Side-chain replacements in a nanobody against a bacterial MmcQ/YjbR protein

The starting design is a nanobody modelled against a largely helical face of a bacterial MmcQ/YjbR family DNA-binding protein.

Target: MNREKLTNYILETYNAGRNYPWAKYPDFTVFRHVNNKKWFALIMDIPRNKLGLQGDELLDAVNFKCDTILIGSLREEPGFFPAYHMSKTSWITEALDGIVSDDKIKMLLDMSYELTAPKICKRKTEQ

Starting nanobody: QGQLVESGGGLVQPGGSLRLSCADAGSTFSYLAMGWYRQAPGKERELVARILSSGRTIYADFVKGRFTISRDNAKSTLYLQMNSLKPEDTAMYYCAKFAIGSGRAVDLYWGQGTRVTVSA

A model of the two together, with the target as the first chain:
């Protein structure tokens, strides 16, 4: 999974808005629900050493909201890191370097979108 | 974690229907999501439909209302109702379960697949 494939998946799959809220970081991309404006993904280009990796080249990474039960397990897996810039108790960072499979990334994004969806009018299965 | 066993594939004419089933034979316990995927020869595996533990469903764009994912929790079975089948739907269809495994690994657990062939 790279930044382009992930961006396309998000825009094709969810009712999402895309924003660039930091002028200093023009490639930091926030994805939010159109109806409640909550963030469910943040794509960043950050130096590798900010994730505890070797080197200082820029690496694309994504933050998504994650169930607390899953964070402890995912944090110990290759390609996952404690959340960068966001609450480490409810978010996780994943490197977009191909280590984590596309299917797993898409599943975790679906769950982030669900966790941040409106709770009053949450839709069930449509017929 | 359990074994996923798909069934219901076969040969069908264009415009026909099939109902795929996926039995979770080894576990009655917690999945975070389940889904159907497909792979045609020479192509990448792609999502067809997903259902989250909340009941929320997600469909690939090519489905265009033709397929319906559902589950029966009492039977630990996932279904895919496929209507208005086209030759381009010809593929191996896989069931997948997203869950926390033993040792706390969070992953997708795959079935062996069932073949769907749609030919004139």
């Amino acid at each position: 999974m790279n930044r382009e494939k992930l961006t396309n998946y998000i825009l094709e799959t969810y009712n999402a808005g895309r924003n660039y809220p930091w002028a200093k970081y023009p490639d930091f991309t926030v994805f939010r629900h159109v109806n409640n404006k909550k963030w469910f993904a943040l794509i960043m280009d950050i130096p590798r050493n900010k994730l505890g990796l070797q080197g200082d080249e820029l690496l694309d990474a994504v933050n998504f909201k994650c169930d607390t039960i899953l964070i402890g397990s995912l944090r110990e897996e290759p390609g996952f890191f404690p959340a960068y810039h966001m609450s480490k108790t409810s978010w996780i960072t994943e490197a977009l370097d191909g280590i984590v499979s596309d299917d797993k990334i898409k599943m975790l994004l679906d769950m982030s979108y669900e966790l941040t969806a409106p709770k009053i009018c949450k839709r069930k299965t449509e017929q | 974690q359990g074994q996923l066993v798909e069934s219901g594939g076969g040969l069908v004419q264009p415009g026909g229907s099939l109902r795929l089933s996926c039995a979770d034979a080894g576990s009655t316990f917690s999945y975070l999501a389940m889904g159907w995927y497909r792979q045609a020869p020479g192509k990448e595996r792609e999502l067809v439909a997903r259902i989250l533990s909340s009941g929320r469903t997600i469909y690939a764009d090519f489905v265009k209302g033709r397929f319906t994912i559902s589950r029966d929790n009492a039977k630990s079975t996932l279904y895919l109702q496929m209507n208005s089948l086209k030759p381009e739907d010809t593929a191996m269809y896989y069931c997948a379960k997203f869950a926390i495994g033993s040792g706390r690994a969070v992953d997708l657990y795959w079935g062996q697949g069932t073949r769907v062939t749609v030919s004139a």

Numbering runs sequentially along each chain and follows no antibody scheme. The binder's Leu32 and Ala33 in CDR1, with Phe98, Ile100 and Val106 in CDR3, cover a nonpolar patch formed by target Leu70, Leu74, Met107, Leu108 and Met111. Acidic residues border this patch, and binder Arg45, Arg50 and Arg56 form salt bridges with target Asp103, Asp110 and Glu114, respectively. All structures and outcomes here are computed, and none has been confirmed by experiment.

1. Is L52F/A105S/D107L an upgrade over the starting design? No, it is predicted to be a steep downgrade. Originally, Leu52 in CDR2 rests on target Glu114, while Ala105 and Asp107 in CDR3 graze target Glu77 and Lys104. The variant cannot be placed reliably on the target, and this result alone singles out no replacement.

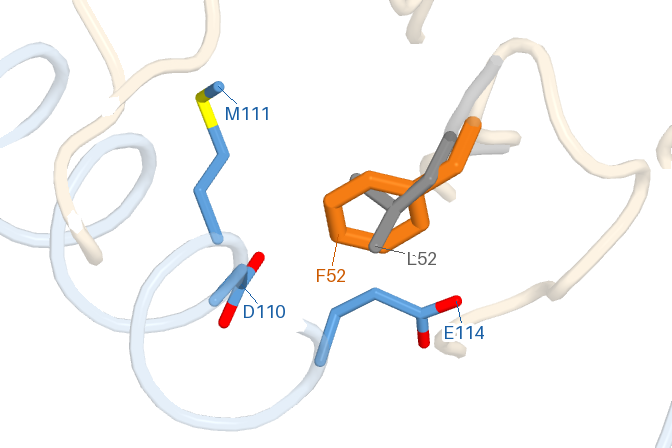
L52F beside target Asp110, Met111 and Glu114, with the old side chain gray, the new one orange and target residues blue. In every panel, a dashed line is a polar contact in that particular model; the text goes by what most predictions agree on, which may be fewer bonds.

2. Would dropping R50Y/L52S/S54Y mean missing a better binder? No, predicted binding declines sharply. These CDR2 replacements remove Arg50's salt bridge to target Asp110, along with the leucine that leans on target Glu114 and the serine that hydrogen-bonds to it. No dependable pose emerges, perhaps because so much of the hold on the acidic border changes at once.

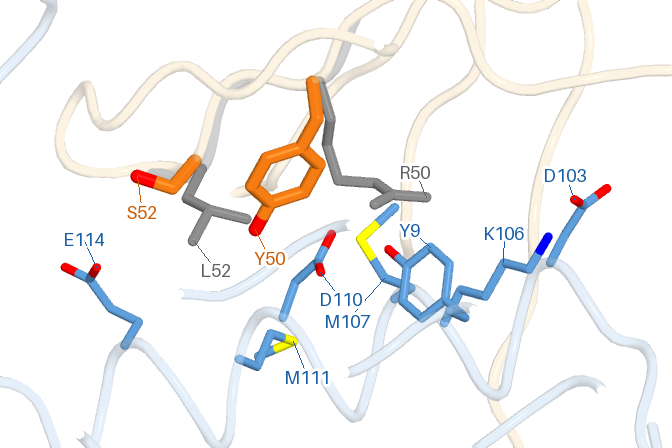
R50Y and L52S near target Met107, Asp110, Met111 and Glu114.

3. Should we expect L52F alone to keep, gain or lose binding? It is predicted to gain, and it is carried forward. Where leucine meets only target Glu114, the broader phenylalanine ring also reaches Asp110 and Met111, and binder Leu108 gains contact with target Met107. The first variant's loss therefore seems to involve its CDR3 replacements.

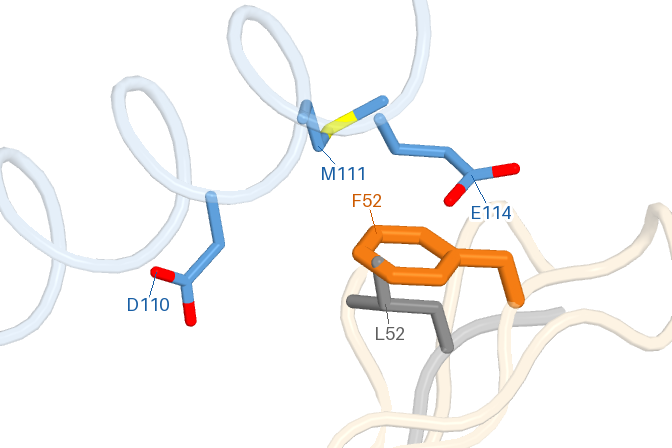
L52F with target Asp110, Met111 and Glu114.

4. Does F52L/R56N/F98M improve or worsen binding? It greatly worsens predicted binding, leaving no trustworthy pose. The binder gives up the new ring at 52, Arg56's salt bridge to target Glu114, and the Phe98 ring lying on target Met107, Leu108 and Met111. Any of these losses could contribute.

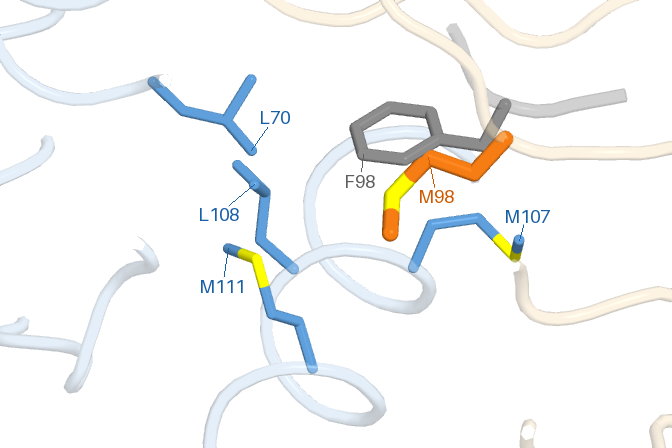
F98M among target Leu70, Met107, Leu108 and Met111.

5. Could L108D cost the binder some of its grip? Yes, the modelled grip loosens drastically, and the binder's placement becomes uncertain. Leu108 in CDR3 lies against target Asp103 and Met107. Aspartate would set a negative charge beside another carboxylate and a nonpolar methionine, probably suiting neither.

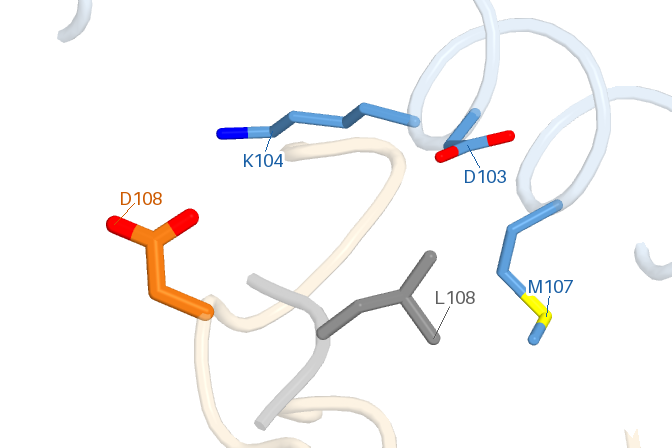
L108D near target Asp103, Lys104 and Met107.

6. What verdict does F52V earn? An unfavourable one: computed binding goes far down, with no convincing pose. Binder Phe52 spans target Asp110, Met111 and Glu114. Valine is also nonpolar but is shorter even than the original leucine, which suggests that this position needs reach and surface area.

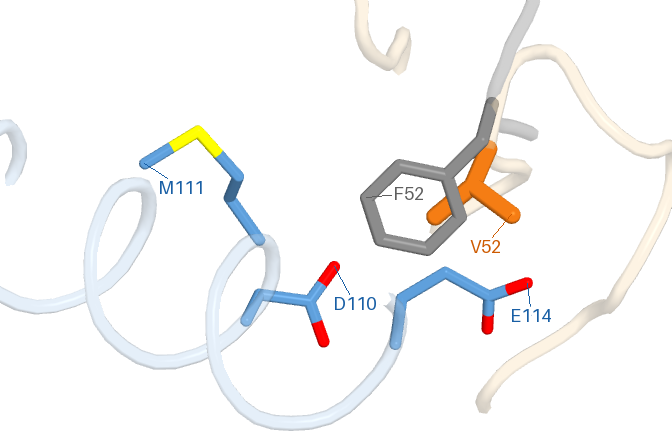
F52V beside target Asp110, Met111 and Glu114.

7. Is I100L an upgrade over the best design so far? No, it is a predicted downgrade. Ile100 in CDR3 sits against target Leu70, whereas leucine only skims Leu70 and Ser73. Since these side chains are isomers, the position of the branch probably decides the fit.

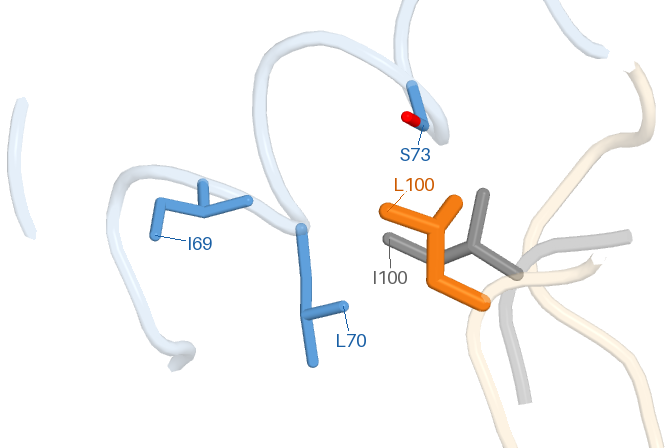
I100L with target Ile69, Leu70 and Ser73.

8. Would we overlook a better binder by discarding R56Y/S102L/L108D? No, expected binding falls a long way, and no reliable complex is found. Tyrosine cannot reproduce binder Arg56's salt bridge to target Glu114, while Ser102 in CDR3 has no lasting contact to lose. L108D, already damaging alone, may be enough to explain the fall.

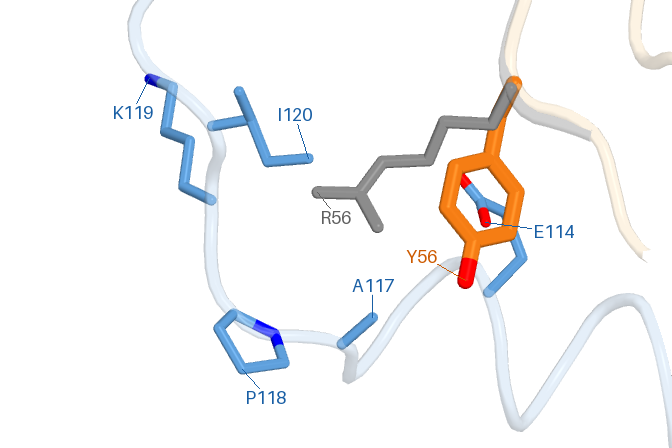
R56Y near target Glu114, Pro118 and Ile120.

9. Is R104G likely to keep, gain or lose binding? It is predicted to gain, and it joins L52F in the best design so far. Arginine and glycine at this CDR3 position both merely brush target Ser73 and Glu77, so the contacts do not explain the gain. Glycine's backbone freedom may let the loop settle more comfortably.

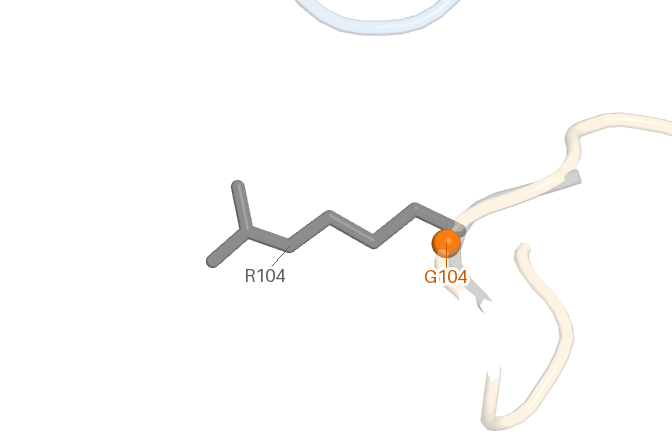
R104G, with no target residue close enough to be drawn.

10. Does R50Y strengthen or weaken binding to the target? Neither: it looks neutral in the prediction, so binder Arg50 stays. Arginine contacts target Met107 and pairs with Asp110, whereas tyrosine meets Met111 in a shifted pose. Framework Tyr37 now touches target Met107 and hydrogen-bonds to Asp110, which framework Leu47 also reaches. Meanwhile binder Ala33 leaves target Met107, and binder Phe52 leaves target Asp110 and Glu114. The gains and losses apparently balance.

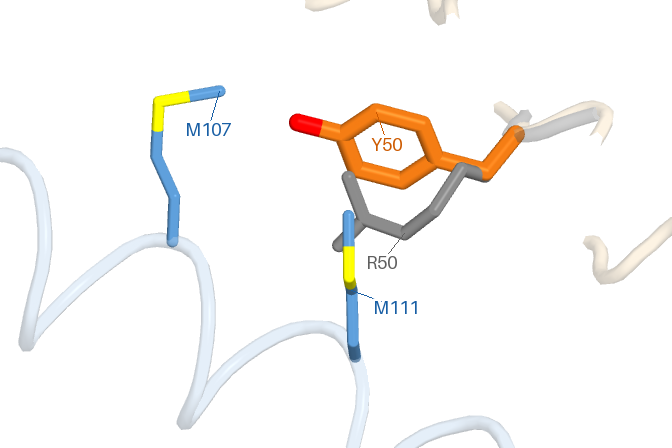
R50Y with target Met107 and Met111.

11. Might F52L/F98M/I100L weaken the binder's hold? Yes, the predicted hold is far weaker, and no pose is credible. Binder Phe52, Phe98 and Ile100 together cover much of the nonpolar patch, including target Leu70, Met107 and Met111. Every replacement is still hydrophobic, so shape seems to matter as well.

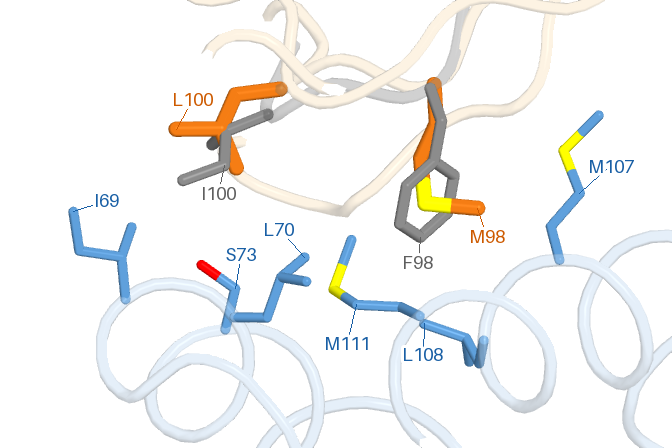
F98M and I100L near target Leu70, Met107, Leu108 and Met111.

12. How should we judge A105T? As neutral: computed binding is flat, and the binder keeps Ala105. Both alanine and threonine make only glancing contact with target Glu77, so the added hydroxyl and methyl groups appear to find little to do.

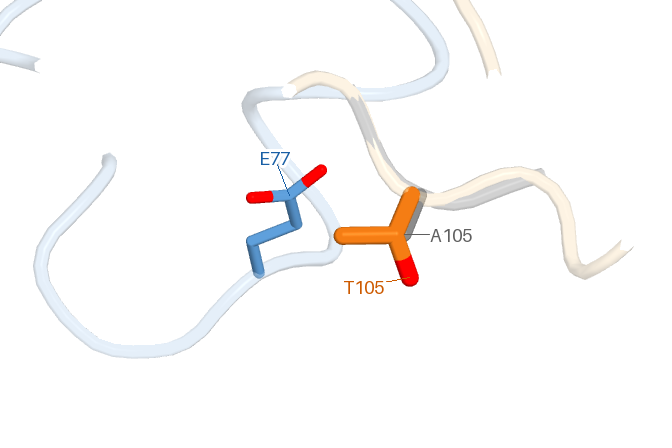
A105T beside target Glu77.

13. Is V106K a step up from the best design so far? No, it is a large predicted step down, with no secure pose. Binder Val106 nestles against target Leu70 and Leu74, with backbone hydrogen bonds to target Glu77 and Lys104. Lysine would bring a long, charged side chain into that nonpolar spot, where shedding its water is probably costly.

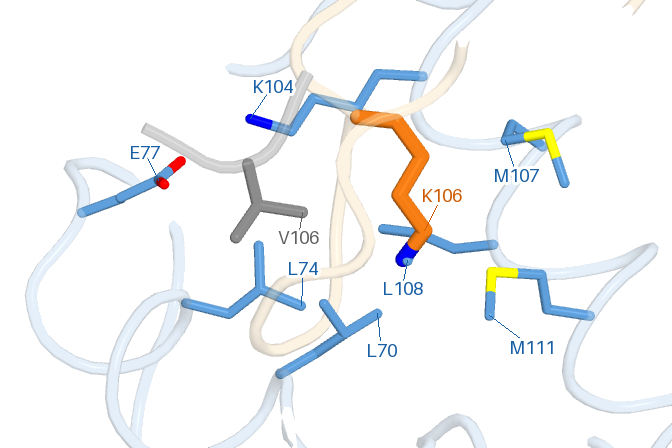
V106K among target Leu70, Leu74, Glu77 and Lys104.

14. If A33L/R50Q/L108P leaves the panel, do we lose a better binder? No, modelled binding drops steeply, and the binder has no clear placement. Its Ala33, Arg50 and Leu108 all touch target Met107. Leucine may crowd that methionine, glutamine lacks the charge to pair with target Asp110, and proline may distort CDR3, but their effects cannot be separated.

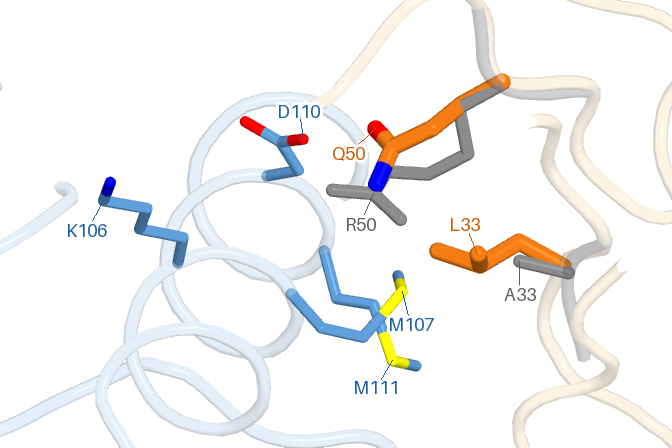
R50Q and A33L near target Lys106, Met107, Asp110 and Met111.

15. Will R56L keep, gain or lose binding? It is expected to lose a great deal. Binder Arg56 forms a salt bridge with target Glu114, lies against Ile120 and hydrogen-bonds to the backbone of Pro118. Leucine scarcely reaches Glu114, suggesting that arginine's length and charged tip matter here.

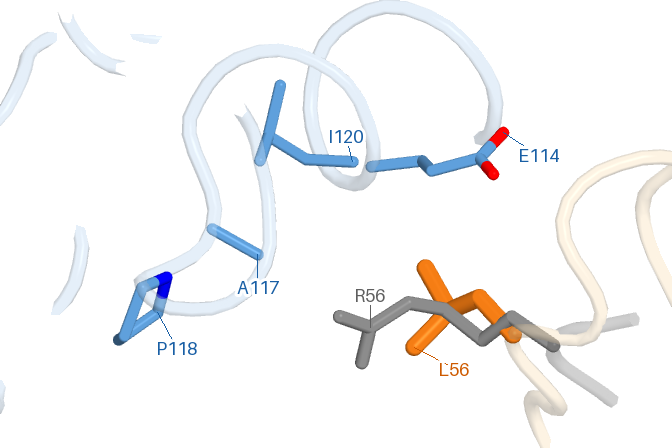
R56L with target Glu114, Ala117, Pro118 and Ile120.

16. Does F98M alone help or harm binding? It severely harms predicted binding, and the pose is unresolved. The binder's flat Phe98 ring covers target Met107, Leu108 and Met111, which a slender, flexible methionine probably cannot do as well. This replacement could by itself account for the losses in variants 4 and 11.

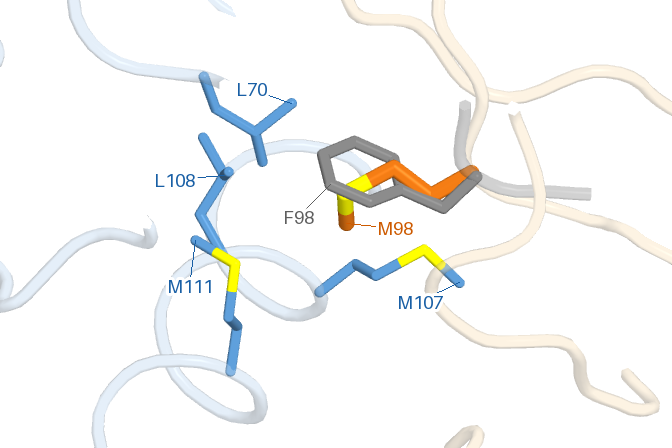
F98M beside target Leu70, Met107, Leu108 and Met111.

17. Could V106F cost any grip? Yes, the computed grip is much looser. Phenylalanine keeps the backbone hydrogen bonds to target Glu77 and Lys104 and still meets Leu70, but it loses valine's contact with Leu74. Taken with V106K, this points to a site suited to a compact nonpolar side chain.

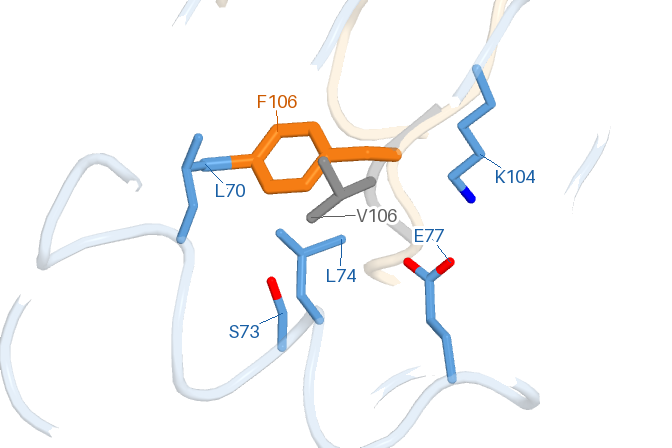
V106F among target Leu70, Leu74, Glu77 and Lys104.

18. What is the verdict on R50W/A105K/D107E? Favourable: predicted binding goes up, and all three replacements are kept. Binder Trp50 gives up the salt bridge to target Asp110 and lies across Met107 and Met111. Binder Lys105 presses against the oppositely charged target Glu77, which alanine only grazes, while binder Glu107 lacks aspartate's contact with target Lys104. The pose shifts much as with R50Y: framework Tyr37 engages target Met107 and Asp110, binder Ala33 leaves Met107, and binder Phe52 leaves Asp110 and Glu114. No single replacement can take the credit.

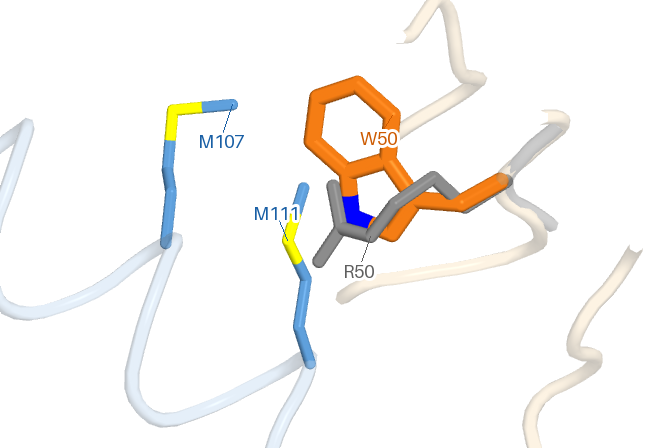
R50W with target Met107 and Met111.

The best design overall is R50W/L52F/R104G/A105K/D107E. It is predicted to bind far better than the start, with moderate confidence in its modelled interface.

Final nanobody: QGQLVESGGGLVQPGGSLRLSCADAGSTFSYLAMGWYRQAPGKERELVAWIFSSGRTIYADFVKGRFTISRDNAKSTLYLQMNSLKPEDTAMYYCAKFAIGSGGKVELYWGQGTRVTVSA

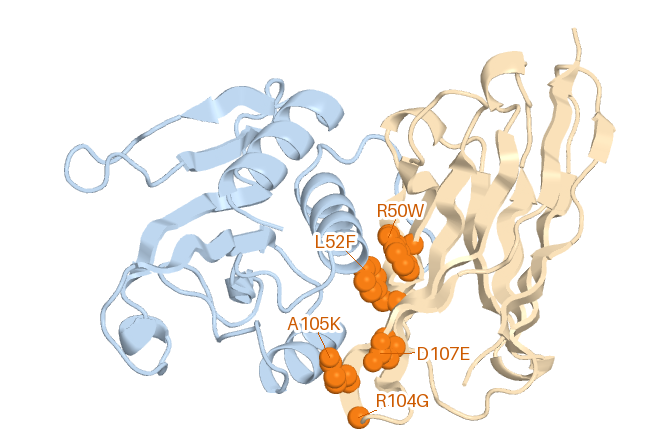
The whole final complex, with the target pale blue, the binder pale orange and side chains that differ from the start as orange spheres.

What, then, does this target want? The predictions favour broad aromatic cover of its nonpolar patch around Leu70, Met107 and Met111. Binder Phe52 and Phe98 have the clearest support, while Trp50 is supported only in combination. In CDR3 they favour isoleucine at 100, glycine at 104, compact valine at 106 and nonpolar leucine at 108.

At the acidic border they favour a long, positive side chain at binder position 56, where arginine pairs with target Glu114 in earlier poses and with Asp67 in the final one. The salt bridge from binder position 50 appears dispensable when an aromatic residue takes over and framework Tyr37 hydrogen-bonds to target Asp110. On the binder, the predictions argue against removing the rings at 52 or 98, putting charge or bulk at 106, placing an acid at 108, or trading Arg56 for a shorter, uncharged residue.